The target is a bacterial single-stranded DNA-binding protein.

Target sequence: MDLNKAYILGRLTADPQLRSTKAGQSVAVFSVATNRVWTDKENKKQEAVEFHNIVVWGRQAEVASKFLLKGQMVLIEGRIQTRSYDGKDGAKRYVTEIVAERVQFGPKAGGSGGSVPSEERTPASGSKAPEVEEIPTINIDDDIKEEDLPF

Starting nanobody, numbered sequentially rather than by an antibody scheme: EVQLVESGGGLVQPGGSLRLSCAASGFNIEGDYMIGWVRRAPGKGEELVARIMPSLDLTYYADSVKGRFTISADISKNTAYLQMNSLRVEDTAVYYCARQPANTAYDLDFDIWGQGTLVTVSS

Structure prediction before any mutation:
């Protein structure tokens, strides 16, 4: 009866990349940046930006890759996983990722004048400001089955 | 060709300051890349010191340098900087500038590296 859950609300650093594994499974990877501000014990303001590597599998990966853009706010609910890989220099490296179980979209980052061009956007530069008040809900956690749970 | 060229290293006394520069060519640092500073001290492995994504104004600092080092970028000069203040003997290392695609943020997973610049902090 263990618990492994992480919640990250932050902004994408780039558009997700959709890929396929050798077994034909879709996967999307992207990074989410979070900014934390606090006052330390010496009453000084501190700021830390953390980057979180997100992995999304299956149908969720396809949906995330289609709808998520650089700079967009996203809420990730998932589990923490550490894996190894071989670096370009041959050294074994370890990365900590969040394997998404649920992805919820937020408003796009406010940028004037096409700072993040989307080739799939209509010329939305003439459209009105986004009217979204809440994080748009696209439920993509239905790909998680009880069979995927460890037991 | 894609290149990163570091400069600004040298000898400095403890408590002193240096500013490292990383001039980029062959790509735009305001693009979908992060620029990082990695150091290698004698007898130690590589440490990611700081990282910036200029297009989103995002920065990262290792705990060992927070409050002392500042990473920044000048888009018009296509150059990243590392301002190092309150230097300590343990900051002695070869400092490398490196580029990473911004779609992930794995530590030390850079695709282009500079040649490095030596920083020595000693009396």
């Amino acid at each position: 009866m263990d618990l492994n859950k992480a919640y990250i609300l932050g902004r994408l650093t780039a558009d997700p990349q959709l890929r396929s594994t050798k077994a034909g499974q879709s996967v999307a990877v992207f990074s989410v940046a979070t900014n934390r501000v606090w006052t330390d014990k010496e009453n000084k303001k501190q700021e830390a930006v953390e980057f979180h590597n997100i992995v999304v599998w299956g149908r969720q990966a396809e949906v995330a890759s289609k709808f998520l853009l650089k700079g967009q706010m996203v809420l990730i609910e998932g589990r923490i996983q550490t894996r190894s890989y071989d670096g370009k220099d041959g050294a074994k490296r370890y990365v900590t990722e969040i394997v998404a179980e649920r992805v919820q979209f937020g408003p796009k980052a406010g940028g004037s004048g096409g700072s993040v061009p989307s080739e799939e956007r209509t010329p939305a530069s003439g459209s009105k400001a986004p009217e979204v008040e809440e994080i748009p809900t696209i439920n993509i956690d239905d790909d998680i089955k009880e069979e995927d749970l460890p037991f | 060709e894609v290149q990163l060229v570091e400069s600004g290293g040298g000898l400095v006394q403890p408590g002193g300051s240096l500013r490292l520069s990383c001039a980029a060519s062959g790509f735009n640092i305001e693009g979908d890349y992060m620029i990082g500073w990695v150091r290698r001290a004698p007898g130690k492995g590589e440490e990611l010191v700081a990282r910036i994504m200029p297009s989103l104004d995002l920065t990262y600092y290792a705990d060992s340098v927070k409050g002392r080092f500042t990473i920044s970028a000048d888009i018009s000069k296509n150059t990243a900087y590392l301002q190092m203040n309150s230097l300590r003997v343990e900051d002695t290392a070869v400092y490398y500038c490196a580029r990473q695609p911004a779609n992930t943020a794995y530590d030390l997973d850079f695709d282009i590296w500079g040649q490095g610049t030596l920083v020595t902090v000693s009396s």

All structures and binding changes described here are computational predictions, and none has been confirmed by measurement.

The F110Y mutant is predicted to bind far more weakly than the starting design, which serves as the first reference. In CDR3, binder F110 only grazes target K88, yet adding a hydroxyl to its ring leaves the nanobody without a reliable placement on the target. So marginal a contact does not explain the loss. F110 stays.

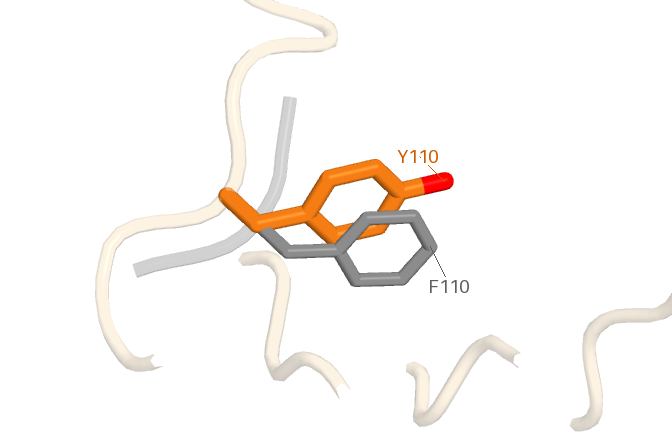
F110Y in close-up, with the old side chain gray and the new one orange; target residues, blue in close-ups, are too distant to be drawn here. Here and below, any dashes link polar atoms that lie close in one sampled model; only those that persist from model to model count as bonds in the text.

With T104Q, predicted binding improves. The CDR3 threonine rests against target V29, and glutamine keeps that contact while extending to form hydrogen bonds with target Q17 and R19. Next door, binder N103 trades a main-chain hydrogen bond with target S31 for contact with A14 and a bond to the D15 backbone. Farther away, binder L108 leaves target R93, and binder E46 is no longer near the like charge of target D89. The reach of the longer polar side chain probably accounts for the gain, and this mutant becomes the reference.

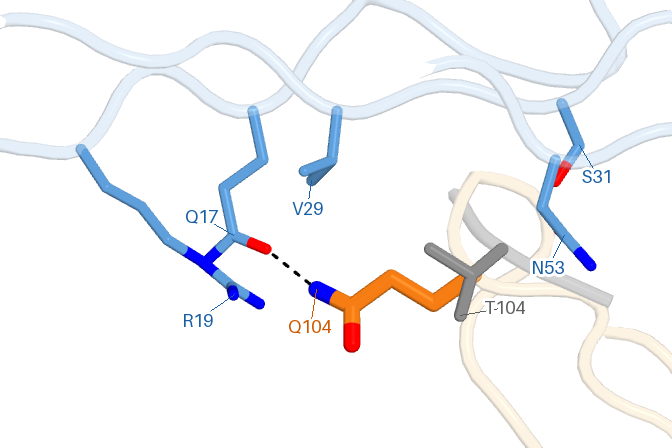
T104Q with target residues Q17, R19, V29, S31 and N53.

Applied to this binder, R51F is predicted to be highly detrimental to binding. The CDR2 arginine makes only glancing contact with target F51, which happens to share its number. A phenylalanine might seem a natural partner for that ring, but the mutant yields no dependable model of the complex. The contacts leave the cause open, and R51 is retained.

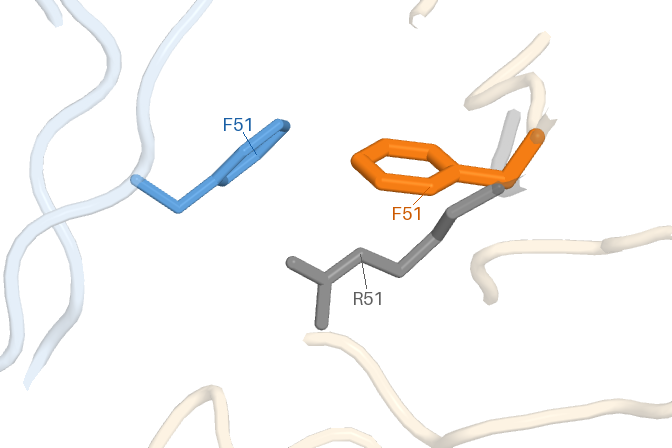
The binder's R51F mutation beside the target's own F51.

Once M34I is in the sequence, affinity is expected to be much higher. The CDR1 methionine touches target T13 and F51, whereas isoleucine meets F51 alone, so added contact cannot be the explanation. One possibility is that the shorter, β-branched side chain sits more firmly against the aromatic ring and has less freedom to lose on binding. M34I joins T104Q in the reference.

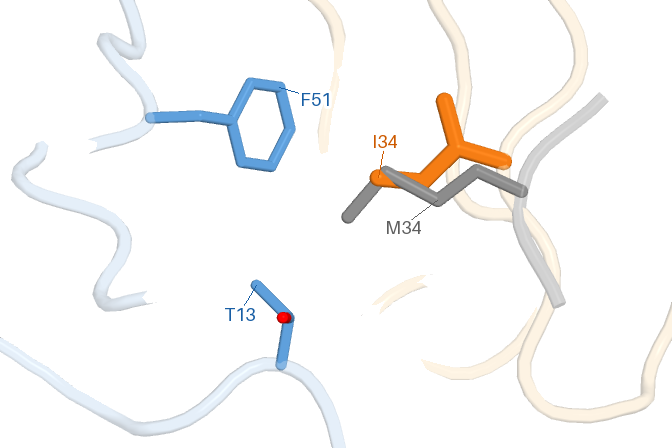
M34I with target T13 and F51.

The M53L mutant is predicted to show stronger binding than the reference. Methionine and leucine both lie against target T13 from this CDR2 position, and the contacts do not distinguish them. Leucine may offer a more compact, less flexible hydrophobic surface to the threonine's methyl group. The mutation is carried forward, giving a reference of M34I/M53L/T104Q.

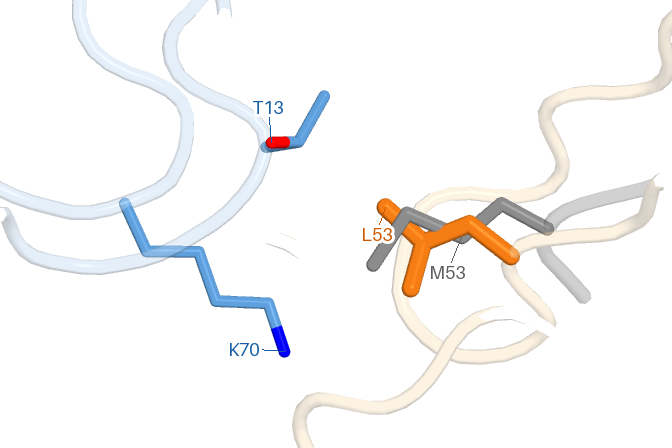
M53L near target T13 and K70.

With N103T, modelled binding weakens. In the reference, this CDR3 asparagine nestles against target A14 and F30, hydrogen-bonds to the backbone of D15, and uses its own backbone to bond with S31. Threonine preserves only the S31 bond, probably because it is too short to stand in for the amide. Binder Q104 also loses target Q17, and framework residue E46 loses its salt bridge to target R93. New hydrogen bonds from binder A102 to target S31 and from binder D109 to target Y85 apparently do not compensate, so N103 stays.

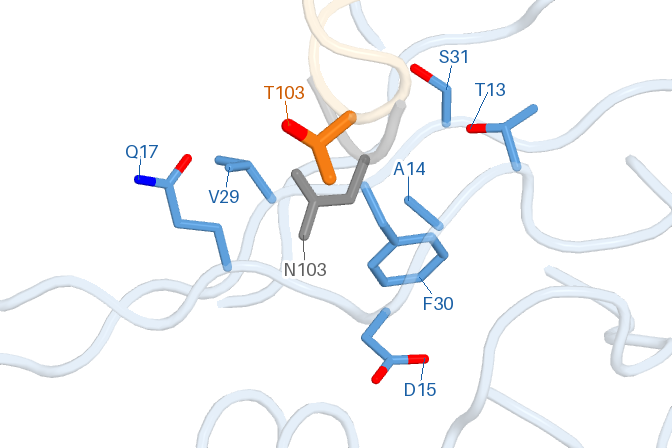
N103T among target residues including A14, D15, F30 and S31.

Y106N is predicted to be detrimental to binding the target. The CDR3 tyrosine lies across the target's strand residues N53, V95 and E97 and forms a hydrogen bond with E97. Asparagine keeps V95 and finds a bond to target Y85, which binder D109 also engages, but gives up N53 and E97. Binder Y60 and Q104 lose target F51 and R19, respectively. A small amide seemingly cannot replace a broad ring with a polar tip, and the reference is unchanged.

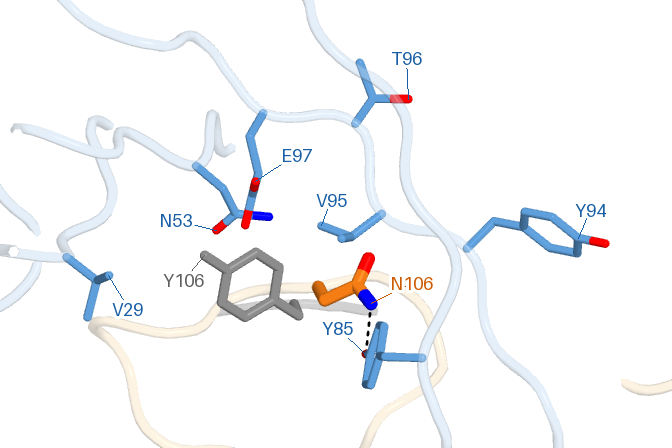
Y106N with nearby target residues, including N53, Y85, V95 and E97.

Once A105G is introduced, computed affinity is much lower. The backbone of this CDR3 alanine hydrogen-bonds to target S31 and N53, and the residue also touches target F51. Glycine keeps the backbone bonds but loses the ring contact. Binder N103 parts from target S31 and binder Q104 from target R19, although binder Y106 gains a bond to target R83. The methyl group likely both fills space beside F51 and restrains the loop. Alanine is kept.

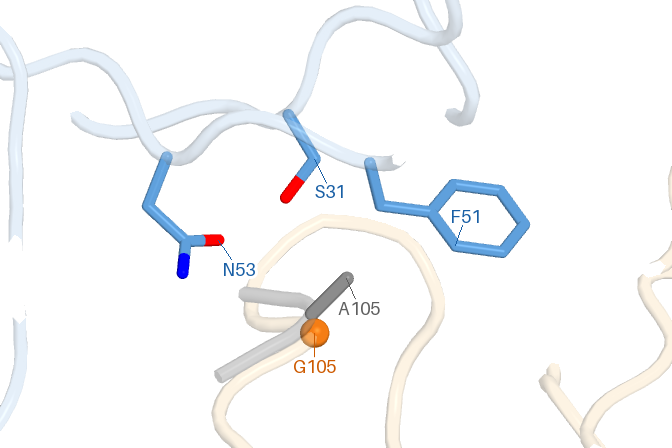
A105G alongside target S31, F51 and N53.

The D32F mutant is expected to bind far more weakly than the reference. In CDR1, D32 sits against target A14 and K70 and forms a salt bridge with the lysine. Phenylalanine retains only A14, while K70 takes a hydrogen bond with the backbone of binder G31. A neutral backbone group is probably a poor substitute for a carboxylate opposite this positively charged loop residue. D32 remains.

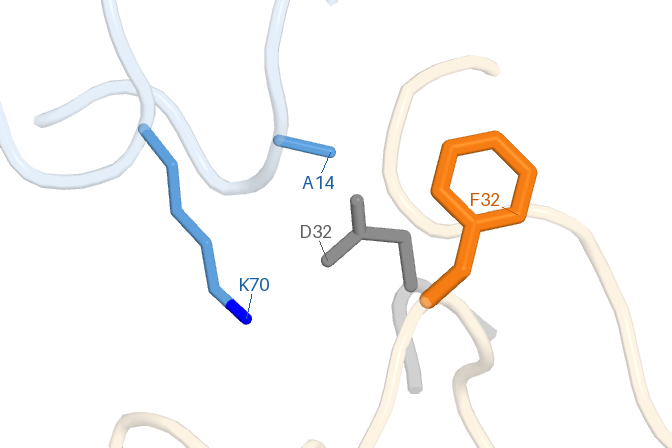
D32F with target A14 and K70.

With N103P, predicted binding weakens sharply. Proline still meets target A14, adds Q17 and keeps the backbone bond to S31, but the contact with F30 and the hydrogen bond to the D15 backbone disappear. Proline has no hydrogen-bond donor, and its ring may also force an awkward shape on this stretch of CDR3. The mutation is not adopted.

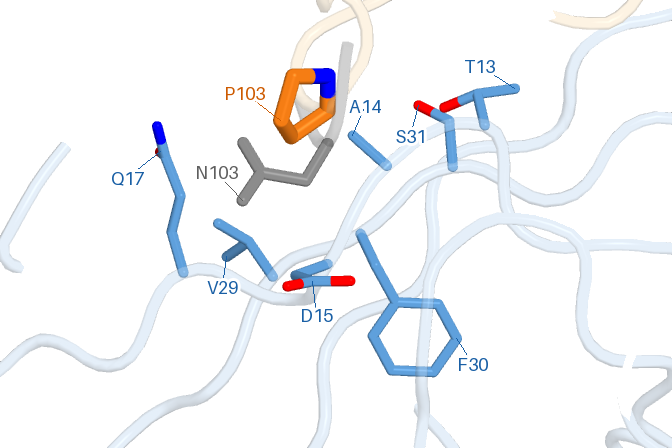
N103P with target residues including A14, D15, Q17, F30 and S31.

Applied to the reference, A105V is predicted to impair binding. Valine maintains contact with target F51 and the backbone bond to N53, but neither it nor binder N103 bonds to target S31 any longer. Binder Y60 comes away from F51 and the salt bridge from binder E46 to target R93 is lost, while binder Y106 picks up target R83 and Y85, and binder D109 bonds to Y85. Taken with the glycine result, this suggests a space sized for a methyl group, where a branched side chain displaces the loop. A105 stays.

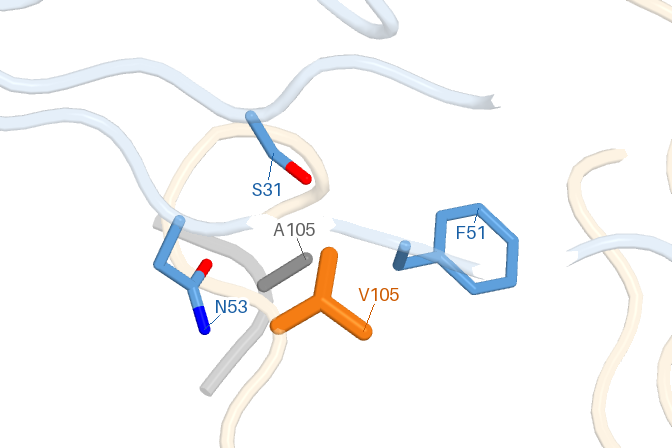
A105V next to target S31, F51 and N53.

Once N103D is in the sequence, affinity is predicted to be far lower. Aspartate keeps the backbone bond to target S31 but turns to Q17, touching it and hydrogen-bonding to it in place of A14, F30 and the D15 backbone. Binder Q104 loses target R19 as well. Because aspartate and asparagine are nearly the same shape, the likely cause is chemical: an amide can donate a hydrogen bond to a backbone carbonyl, and a carboxylate cannot. The reference keeps its asparagine.

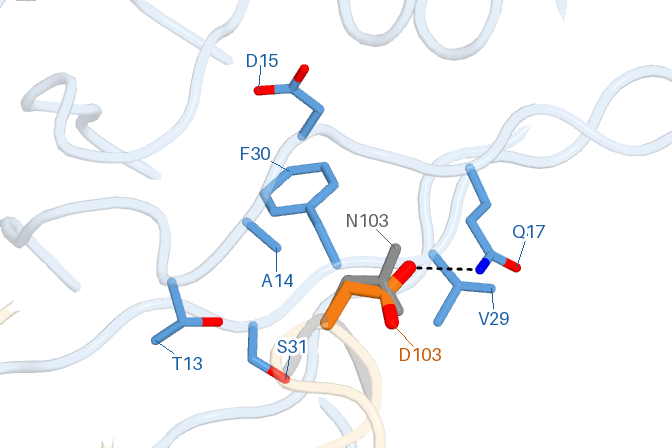
N103D amid target residues including A14, D15, Q17 and S31.

The N103L mutant is expected to show weaker binding than the reference. Leucine settles against target P16, Q17, V29 and F30, with main-chain hydrogen bonding to S31. It lacks the A14 contact and the D15 bond, however, and binder Q104 and E46 lose target Q17 and R93, respectively. Broader packing does not appear to replace the bond to D15, which threonine, proline and aspartate also forfeit. Leucine is set aside.

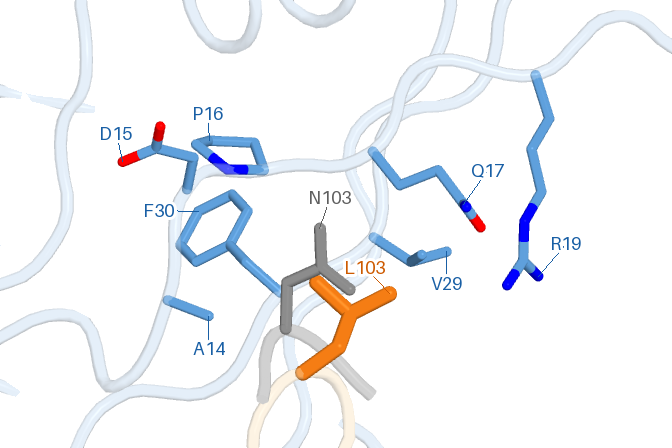
N103L with target residues including D15, P16, Q17, V29 and F30.

With L53Y, binding falls steeply in the prediction. Tyrosine stays against target T13, as leucine does, and adds a hydrogen bond to its backbone, but binder Y60, also in CDR2, loses contact with target F51. These changes hardly account for the size of the drop. The large ring may shift CDR2 at a site better suited to a compact aliphatic residue. L53 is retained.

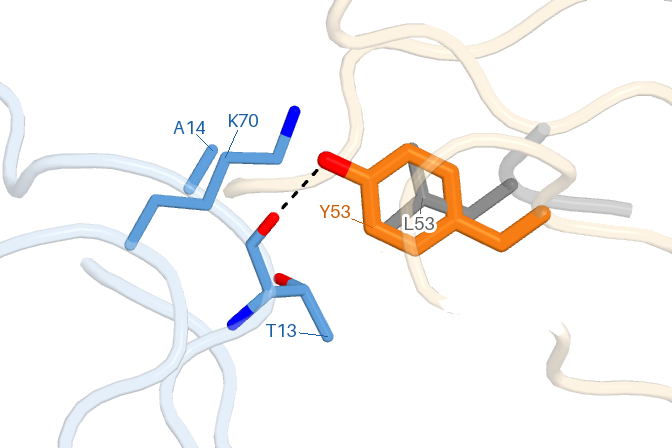
L53Y beside target T13, A14 and K70.

In this binder, Q104G is predicted to be severely detrimental to binding. Removing the side chain removes the hydrogen bonds to target Q17 and R19, leaving glycine only faintly in touch with target S31 and N53. Binder N103 also loses its backbone bond to S31. Missing polar contacts and a looser CDR3 probably both contribute, and Q104 stays.

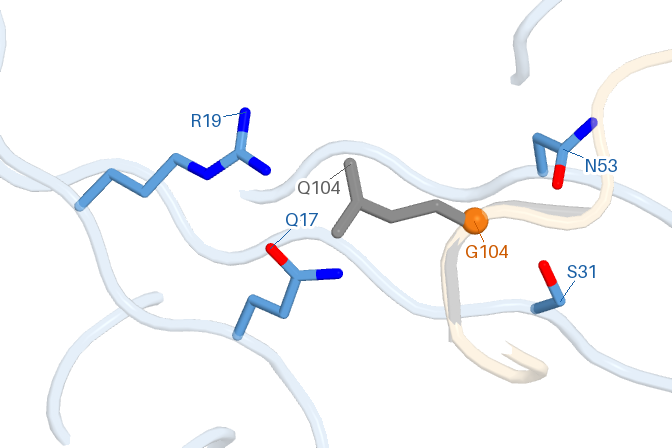
Q104G with target Q17, R19, S31 and N53.

Once A102Y is in place, expected affinity is much lower. This CDR3 alanine fits against target T13 and hydrogen-bonds to it through its own backbone. With tyrosine, no trustworthy bound arrangement emerges, so there are no new contacts to compare. A backbone this close to the target plausibly leaves no room for an aromatic ring. The reference keeps A102.

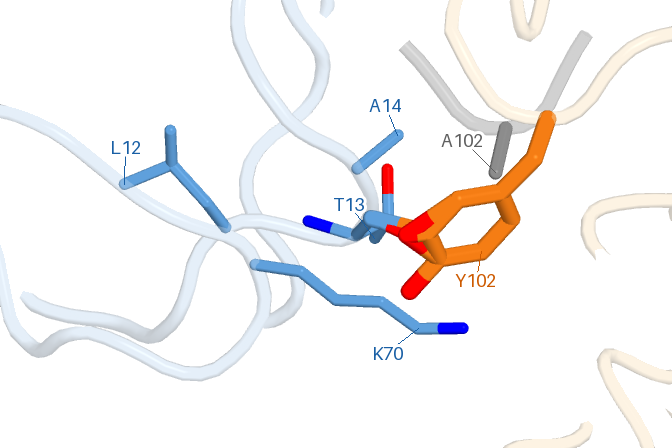
A102Y near target L12, T13, A14 and K70.

The Q104Y mutant is predicted to bind far more weakly than the reference. Tyrosine merely brushes target S31 and does not reproduce glutamine's hydrogen bonds to Q17 and R19. Binder N103 loses its bond to S31, and binder Y106 gives up packing against target E97 while gaining R83 and Y85. A new salt bridge from binder D109 to target K88 does not seem to offset this. Since threonine and glycine also fall short of glutamine, the site appears to need a long, flexible polar side chain. The mutation is not kept.

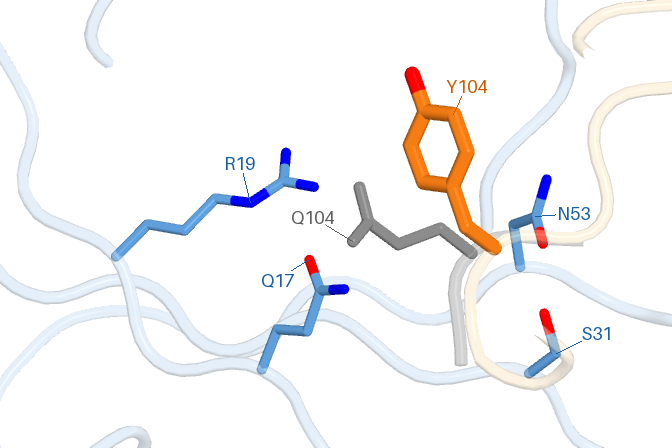
Q104Y alongside target Q17, R19, S31 and N53.

The best design overall is M34I/M53L/T104Q, which has a confidently modelled interface and is predicted to bind far better than the starting nanobody.

Final sequence: EVQLVESGGGLVQPGGSLRLSCAASGFNIEGDYIIGWVRRAPGKGEELVARILPSLDLTYYADSVKGRFTISADISKNTAYLQMNSLRVEDTAVYYCARQPANQAYDLDFDIWGQGTLVTVSS

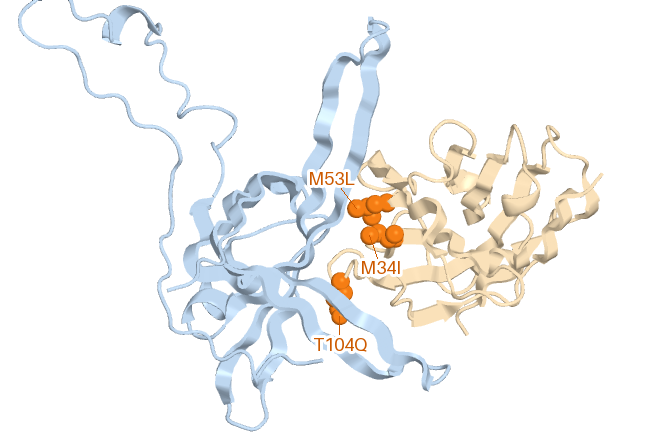
The whole final complex, with the target pale blue, the binder pale orange and the side chains of M34I/M53L/T104Q as orange spheres.

Against this target, the predictions favor a closely fitted CDR3 from binder positions 102 to 106. Alanine suits 102 and 105, where the binder's backbone bonds to target T13, S31 and N53. Position 103 favors asparagine, whose amide can bond to the target's D15 backbone, and 104 favors glutamine, long enough to reach target Q17 and R19. At 106, tyrosine covers target N53, V95 and E97 and bonds to E97.

Around that loop, the models prefer branched aliphatic residues to methionine, with binder I34 against target F51 and binder L53 against target T13. Binder R51, L58 and Y60 also gather around F51. Target K70 is best served by a negative charge at binder 32, with binder S55 and L56 adding contacts whose importance is untested.

The predictions argue against aromatic rings at binder 32, 51, 53, 102 and 104, glycine at 104 or 105, valine at 105, and a small polar residue at 106. They also favor leaving binder N103 and F110 alone, since even close analogues fare badly there. An added contact is a poor guide by itself, because several mutants gain one while disturbing the existing hydrogen bonds or the packing around target F51, and are predicted to bind more weakly.